# Side-chain replacements in a minibinder against a DUF3224 protein

The target is a bacterial DUF3224 domain-containing protein. Its binding site is a broad surface of strands, bordered by loops and a helical stretch near the N-terminus.

Target sequence: MKINVLKKLGFNHVLISLLIMSGSIASFEVEGESFEANFNISSWTSYDGKSVITSEGLVGEGYGKVYLTHTFKVNSSDGMSGDFIGQARTIEKGGEMRFASLQGIWKREGTIVTMYTLDSVTNGVMNYAKGSVDLYAGTLKFAVYPID

Starting binder, 66 residues: SSSSSSDSAFLGYRPSPSSKPETEEEEIRLAQRGLQNAINSNPQMRKLSSEKKRELLQEMMKDALS

Structure prediction before any mutation:
């Protein structure tokens, strides 16, 4: 029996089980520390089977303004869930600008769209963010979890 | 050349007459595939090791299915 087969059948299984039972640490935890980011929807455009939402808000100590664009697509037969891509742009009072790439999935219930977002900033920062779009109130809120 | 009359329900489209919620099993499958694709298309996270990508996916799935 080759080493790869033995590794596949026994050794890796044991390591994974021990890791799981010891409460292995992921790069982030959804029940761990997070911070809130709040945005207002500035526009909603729908075309070609897609919805494009732009939003804006101040994040952190108020030194930067963030502009978001999300493009939502359906990938389910009931039309109430799918995926999205997006871009974030932060402008500081001093004129420095940062960019982030956004990808994730969404689910809609009534007027609320829940978003599960991957966020990577061009400076190397990575975040997971759970978002809530309130289509009626015109708000977008995220709980942001840094990934290391 | 094919089109679907039920392919866009979010933000201004109507679902088809059979638009009941997906089964729990299909919801899990769709979420897992969508999150995996998101990880693999993210400029920085796609470069993570397979082990870190798996851990990230597992944590996101816990959130998405809670």
């Amino acid at each position: 029996m080759k080493i790869n087969v033995l590794k596949k059948l026994g050794f890796n299984h044991v390591l994974i089980s021990l890791l799981i039972m010891s409460g292995s640490i992921a790069s982030f935890e959804v029940e761990g520390e997070s911070f809130e980011a709040n945005f207002n929807i500035s526009s909603w455009t729908s075309y070609d089977g897609k919805s494009v939402i732009t939003s804006e808000g101040l994040v952190g100590e108020g030194y930067g303004k963030v502009y978001l664009t999300h493009t939502f697509k359906v990938n389910s037969s009931d039309g109430m869930s799918g995926d999205f891509i997006g871009q974030a742009r932060t402008i500081e009072k001093g004129g420095e600008m940062r960019f982030a790439s956004l990808q994730g999935i969404w689910k809609r219930e009534g007027t609320i769209v829940t978003m599960y977002t991957l966020d990577s900033v061009t400076n190397g920062v990575m975040n997971y963010a759970k978002g809530s779009v309130d289509l009626y109130a015109g708000t977008l809120k995220f709980a942001v979890y840094p990934i290391d | 050349s094919s089109s679907s009359s039920s392919d866009s329900a979010f933000l201004g489209y109507r679902p088809s007459p059979s638009s009941k919620p997906e089964t729990e099993e299909e919801e899990i499958r769709l979420a897992q595939r969508g999150l995996q694709n998101a990880i693999n298309s993210n400029p920085q996270m796609r470069k993570l090791s397979s082990e870190k990508k798996r851990e990230l996916l597992q944590e996101m799935m816990k959130d998405a299915l809670s």

All structures and outcomes here are computed, not measured, with each change judged by how its predicted interface rates. Each mutant is built from and compared with the reference, the best design so far.

## L11Y, P21S, M60I and D63I

This mutant ranks far below the starting design. Binder D63, in the last helix, hydrogen-bonds to target Y128 and forms a salt bridge with target K130. Isoleucine can do neither, while I60 keeps methionine's packing partners. The lost polar bonds are a plausible cause, but Y11 also changes partners and the binder shifts.

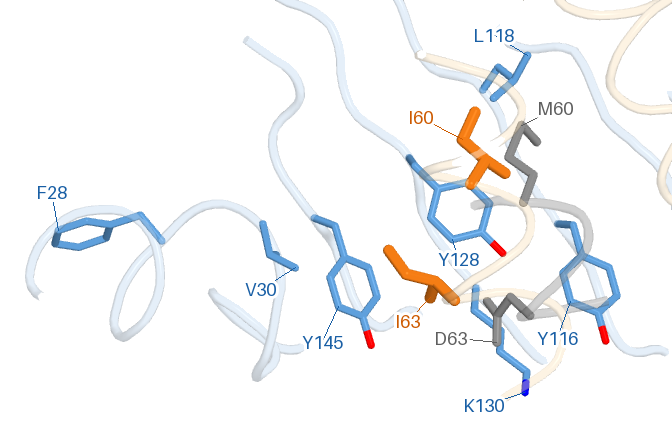
D63I and M60I near target L118, Y128 and K130, with old side chains gray, new ones orange and target residues blue. Here and below, any dashes link polar atoms that lie close in one sampled model; the discussion ignores those that don't recur across predictions.

## P15I, E22D, L35Y and E55D

Predicted affinity is far lower, and the binder cannot be placed reliably. In the reference, E22 hydrogen-bonds to target S77 and L35 rests against target I105. Shortening the first or enlarging the second could spoil the fit.

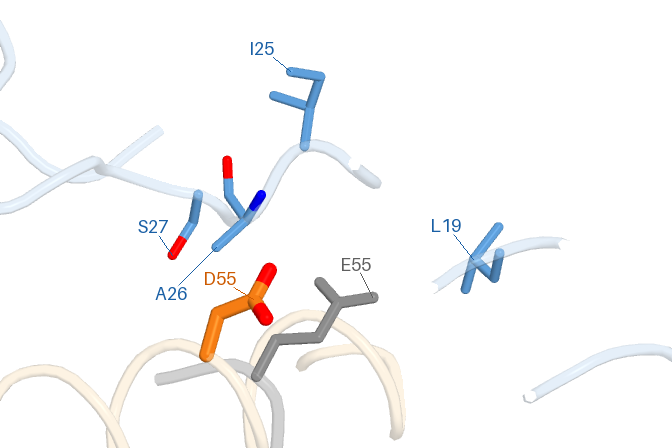
E55D overlaid on the reference pose, near target I25, A26 and S27.

## D63Q

The mutant ranks far lower, with no dependable binding mode. Glutamine can still hydrogen-bond, but it is longer and neutral, suggesting that polarity alone does not satisfy target Y128 and K130.

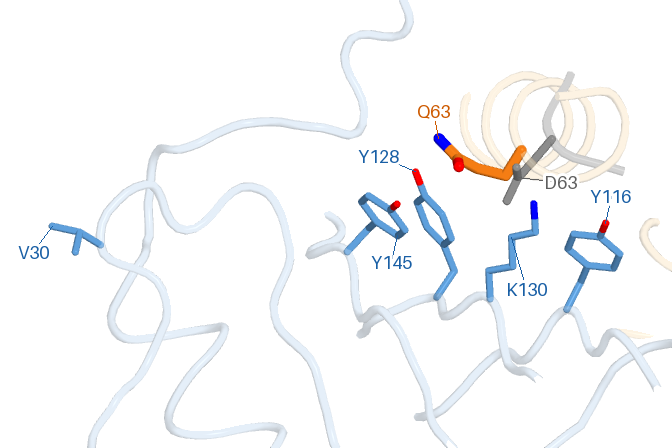
D63Q beside target V30, Y116, Y128 and K130.

## N42Y

Tyrosine here gives far lower predicted affinity. Binder N42 sits in a loop and hydrogen-bonds to target Q103 and S120. A large ring probably cannot reproduce that compact arrangement, though the mutant's placement is too uncertain to tell.

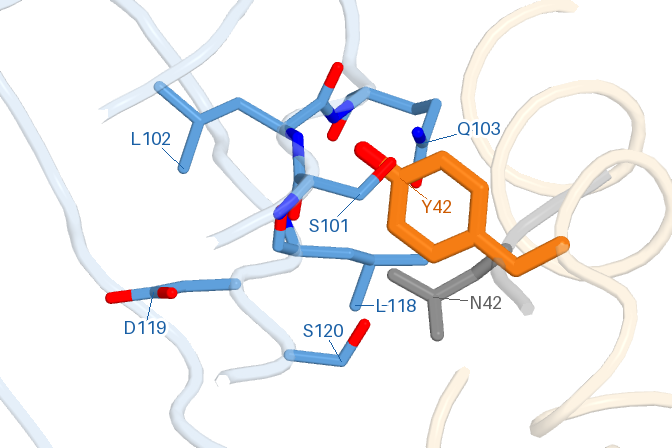
N42Y overlaid on the reference pose, near target Q103, D119 and S120.

## K20V, Q44I, D63R and S66T

Together these rank far lower and yield no convincing complex. Arginine puts a positive charge where aspartate pairs with target K130, and isoleucine removes the amide of Q44, a residue that hydrogen-bonds to the target V121 backbone. Either could contribute.

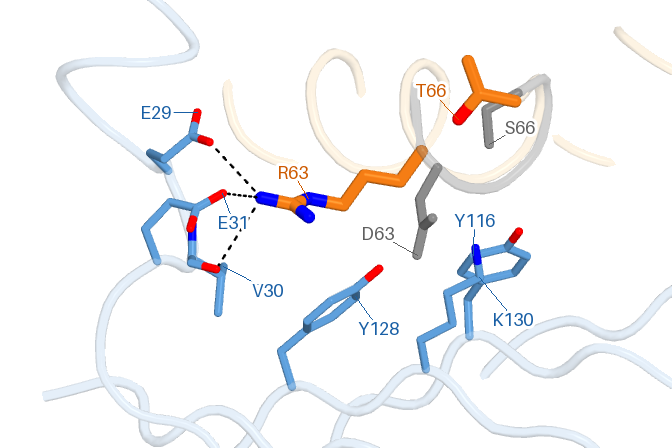
D63R and S66T with target V30, Y128 and K130.

## A31W, S41Y, N42H and E55T

Predicted affinity is far lower, and the binder's position is unresolved. Binder A31 and S41 only graze target I105 and Q103, respectively, but that need not mean there is room for aromatic rings. Histidine may also disturb the hydrogen bonds of N42.

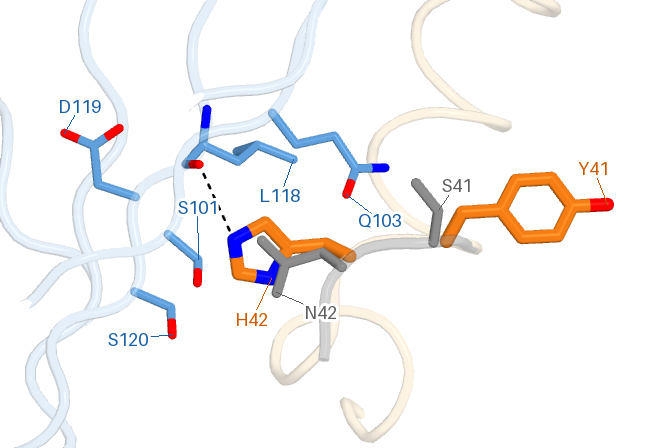
N42H and S41Y near target S101, Q103 and S120.

## D63S

Serine ranks far lower, again without a trustworthy pose. It is uncharged and shorter than aspartate. Taken with glutamine, this points to a need for negative charge, and perhaps a particular reach, beside target K130 and Y128.

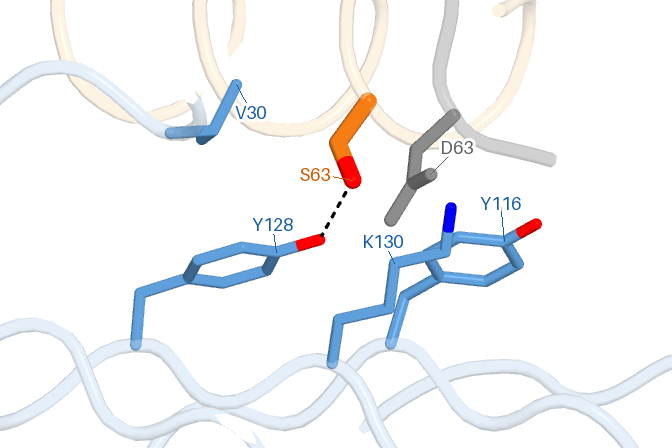
D63S among target V30, Y116, Y128 and K130.

## L30I

This replacement lowers predicted affinity. Leucine, in the binder's second helix, lies against target S76, whereas isoleucine only brushes target N75. Moving the branch closer to the backbone seems to cost useful packing.

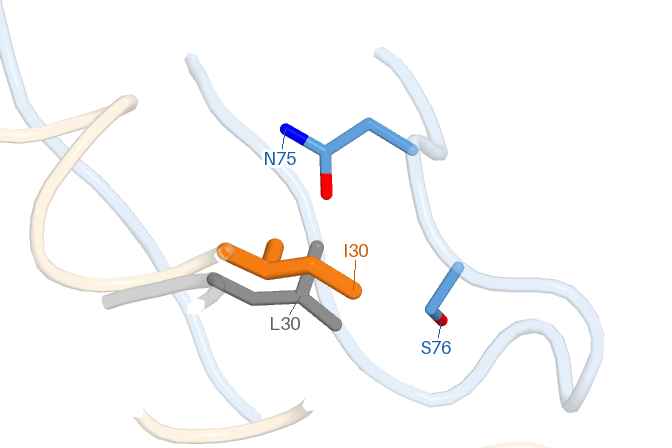
L30I next to target N75 and S76.

## Q44S

The mutant ranks higher and becomes the reference. Glutamine, in the third helix, reaches target G124 and the V121 backbone. Serine instead hydrogen-bonds to target S120 through both its hydroxyl and its backbone, and stays against target M126. Nearby, binder N42 gains a bond to the target D119 backbone, so the shorter side chain may let this segment settle better on the strand.

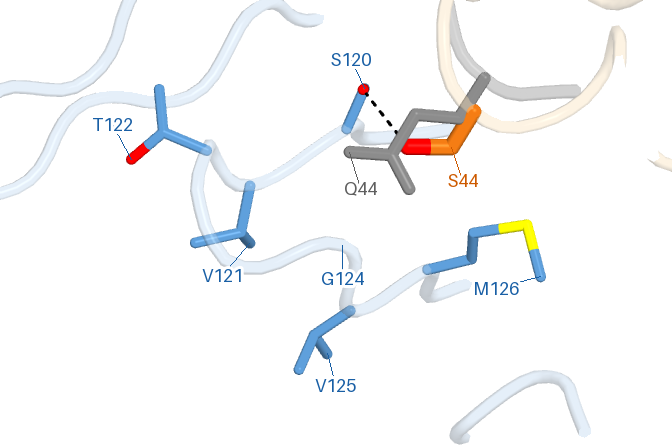
Q44S with target S120, V121, G124 and M126.

## L11E, K20R, E22Q and E59W

Against the new reference, predicted affinity is far lower. Binder L11 now lies against target F72 and W106, and glutamate trades those rings for a hydrogen bond to target S46. Q22 loses the bonds to target S77 and D78, and the binder moves. Charge at a hydrophobic patch is one likely cost among several.

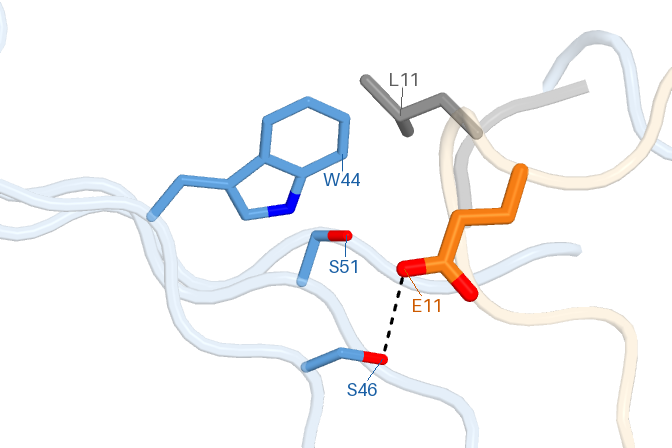
L11E near target W44, S46 and S51, with the reference binder overlaid on the new pose.

## L56F

Phenylalanine ranks far lower. Binder L56, in the last helix, nestles against target F28 and I147. A rigid ring may be too bulky there, although no reliable complex is available to show a clash.

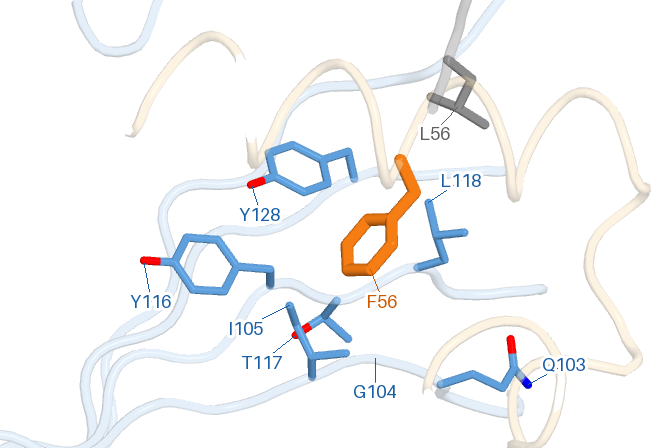
L56F overlaid on the reference pose, with target Y116, L118 and Y128.

## A38I, L48Y, K52Y and L65K

This combination has far lower predicted affinity and no well-defined placement. Of these binder positions, only A38 makes firm contact in the reference, against target Q103. Isoleucine could crowd it, but the other replacements may matter too.

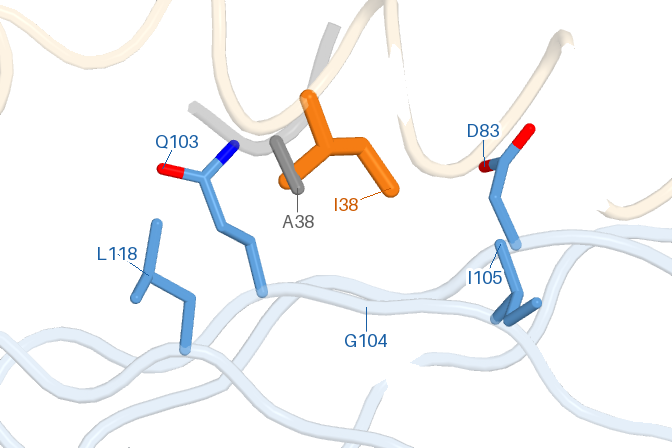
A38I beside target Q103, G104 and I105.

## N42T

The mutant ranks lower. Threonine keeps the hydrogen bond to target Q103 but loses the one to the target D119 backbone, and the binder's N-terminal loop loses backbone bonds too. Asparagine's reach and amide seem to suit this spot better than either a shorter side chain or a ring.

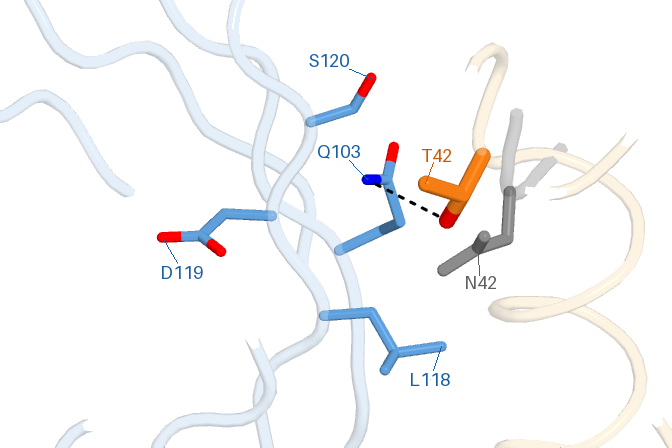
N42T with target Q103, D119 and S120.

## A9I, R14K, K20R and N42T

Predicted affinity comes out far lower. Binder A9 touches target G49 and bonds through its backbone to target S51, and isoleucine keeps neither contact. The drop exceeds that of N42T alone, which implicates the added replacements without singling one out.

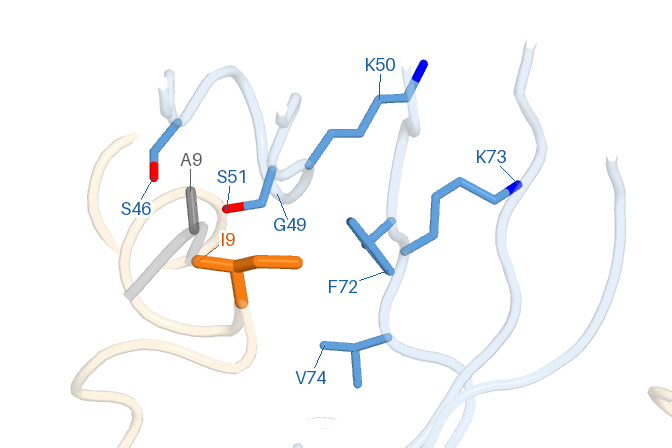
A9I near target G49, S51 and V74.

## F10W, A31T, E55A and L56I

Predicted affinity is higher, and all four replacements join Q44S in the reference. Where F10 touches target W44 and S46, tryptophan spreads across target W44, S51, F72, W106, R108, V113 and L135, a largely hydrophobic patch suited to a broad ring. T31 adds packing on target I105 and a hydrogen bond to target K107.

In the last helix, A55 sits against target S22, I25 and A26, where glutamate has no lasting contact. I56 keeps target F28 and exchanges I147 for A26. The pose also changes, so no single replacement can take the credit.

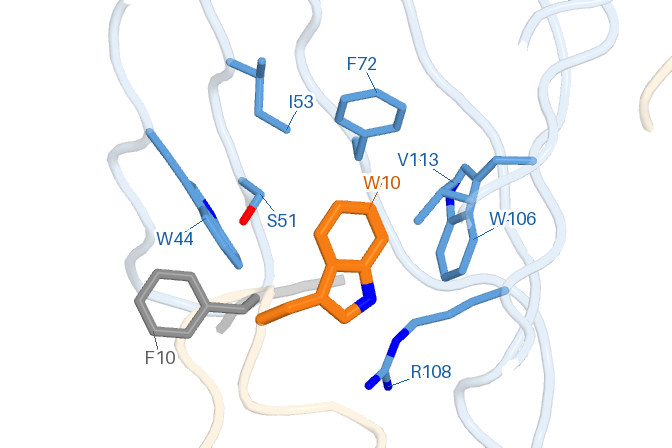
F10W among target W44, F72, W106, R108 and V113.

## L35I

The ranking is essentially unchanged, so the reference keeps leucine. Both isomers contact target I105, which appears to accept either shape, while contacts elsewhere are both gained and lost.

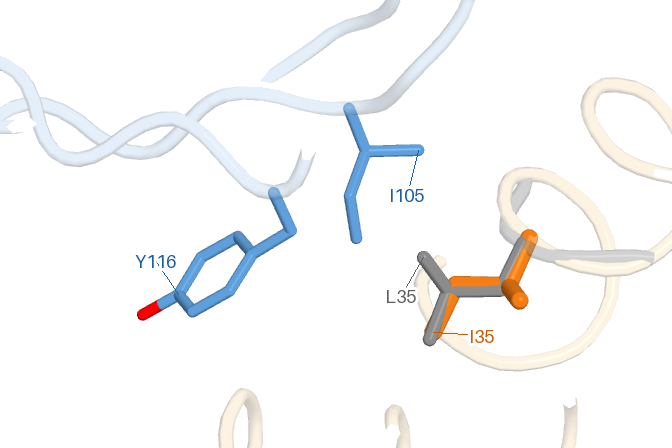
L35I beside target I105 and Y116.

## K20R, L35I, S44Y and E59Q

This mutant ranks lower. Y44 reaches the target T122 backbone but gives up serine's hydrogen bonds to target S120. Q59 loses glutamate's bonds to target S22 and the backbone of G23 and V30, and the binder repositions. With L35I neutral alone and position 20 peripheral, those polar losses are the likelier causes.

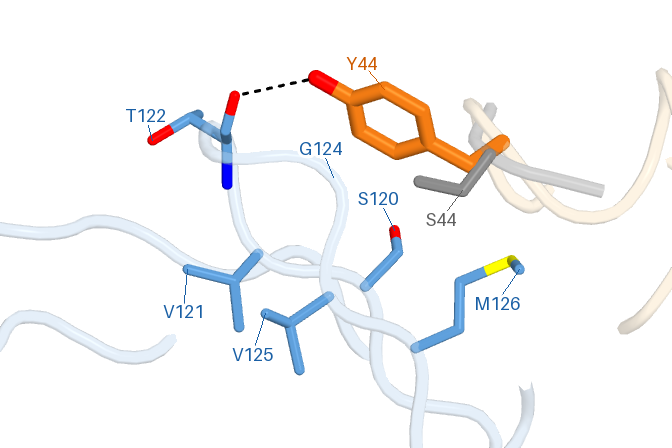
S44Y with target S120, T122, G124 and M126.

## L11A

Predicted affinity stays about level, and leucine is retained. Binder L11 makes backbone hydrogen bonds with target G49 and K50 and contacts target F72 and W106, while alanine merely skims target G49 and V74. Binder W10 picks up target I53, but the contacts do not really explain why the loss costs so little.

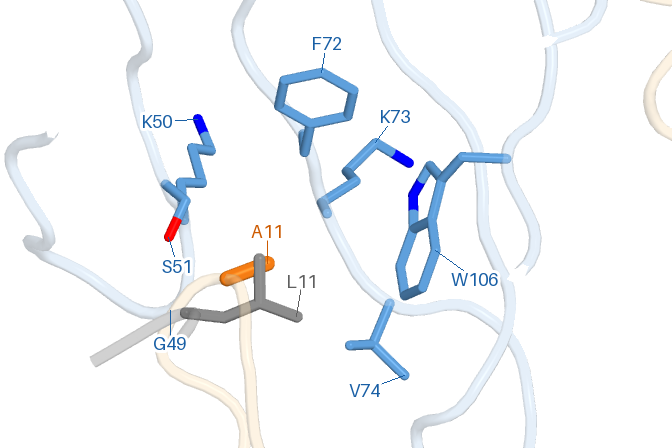
L11A near target G49, K50, F72, V74 and W106.

## The final design and what the target favors

The best design carries F10W, A31T, Q44S, E55A and L56I. It ranks far higher than the start, and its interface is predicted with confidence.

Final sequence: SSSSSSDSAWLGYRPSPSSKPETEEEEIRLTQRGLQNAINSNPSMRKLSSEKKRAILQEMMKDALS

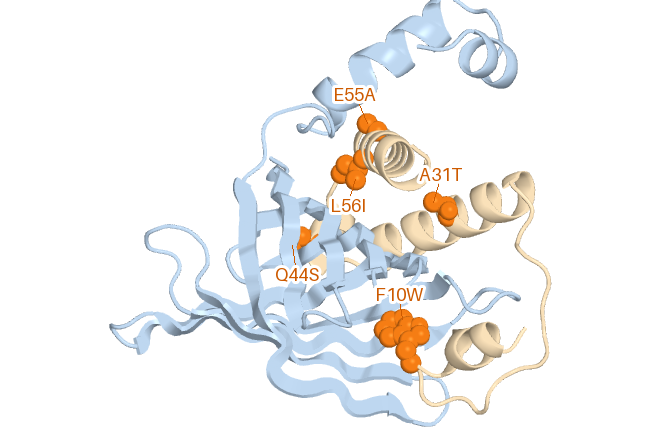
The final complex, with the target pale blue, the binder pale orange and side chains that differ from the start as orange spheres.

The predictions most clearly favor compact, well-matched polar side chains on the binder: aspartate at 63 for target Y128 and K130, asparagine at 42 for target Q103 and the D119 backbone, and serine at 44 for target S120. Single replacements support each of these. Binder E22 and E59 add hydrogen bonds, though their value is never isolated.

For packing, the favored binder has leucine at 30, leucine or isoleucine at 35, and an aliphatic side chain at 56 against target F28. Binder W10 in the aromatic patch, T31 by target K107, A55 against the target helix and I56 are favored as a set. Position 11 tolerates alanine despite leucine's extensive contacts.

The predictions argue against removing the charge at binder position 63, putting tyrosine or threonine at 42, phenylalanine at 56 or isoleucine at 30. At these positions, even a replacement that looks conservative can lower predicted affinity.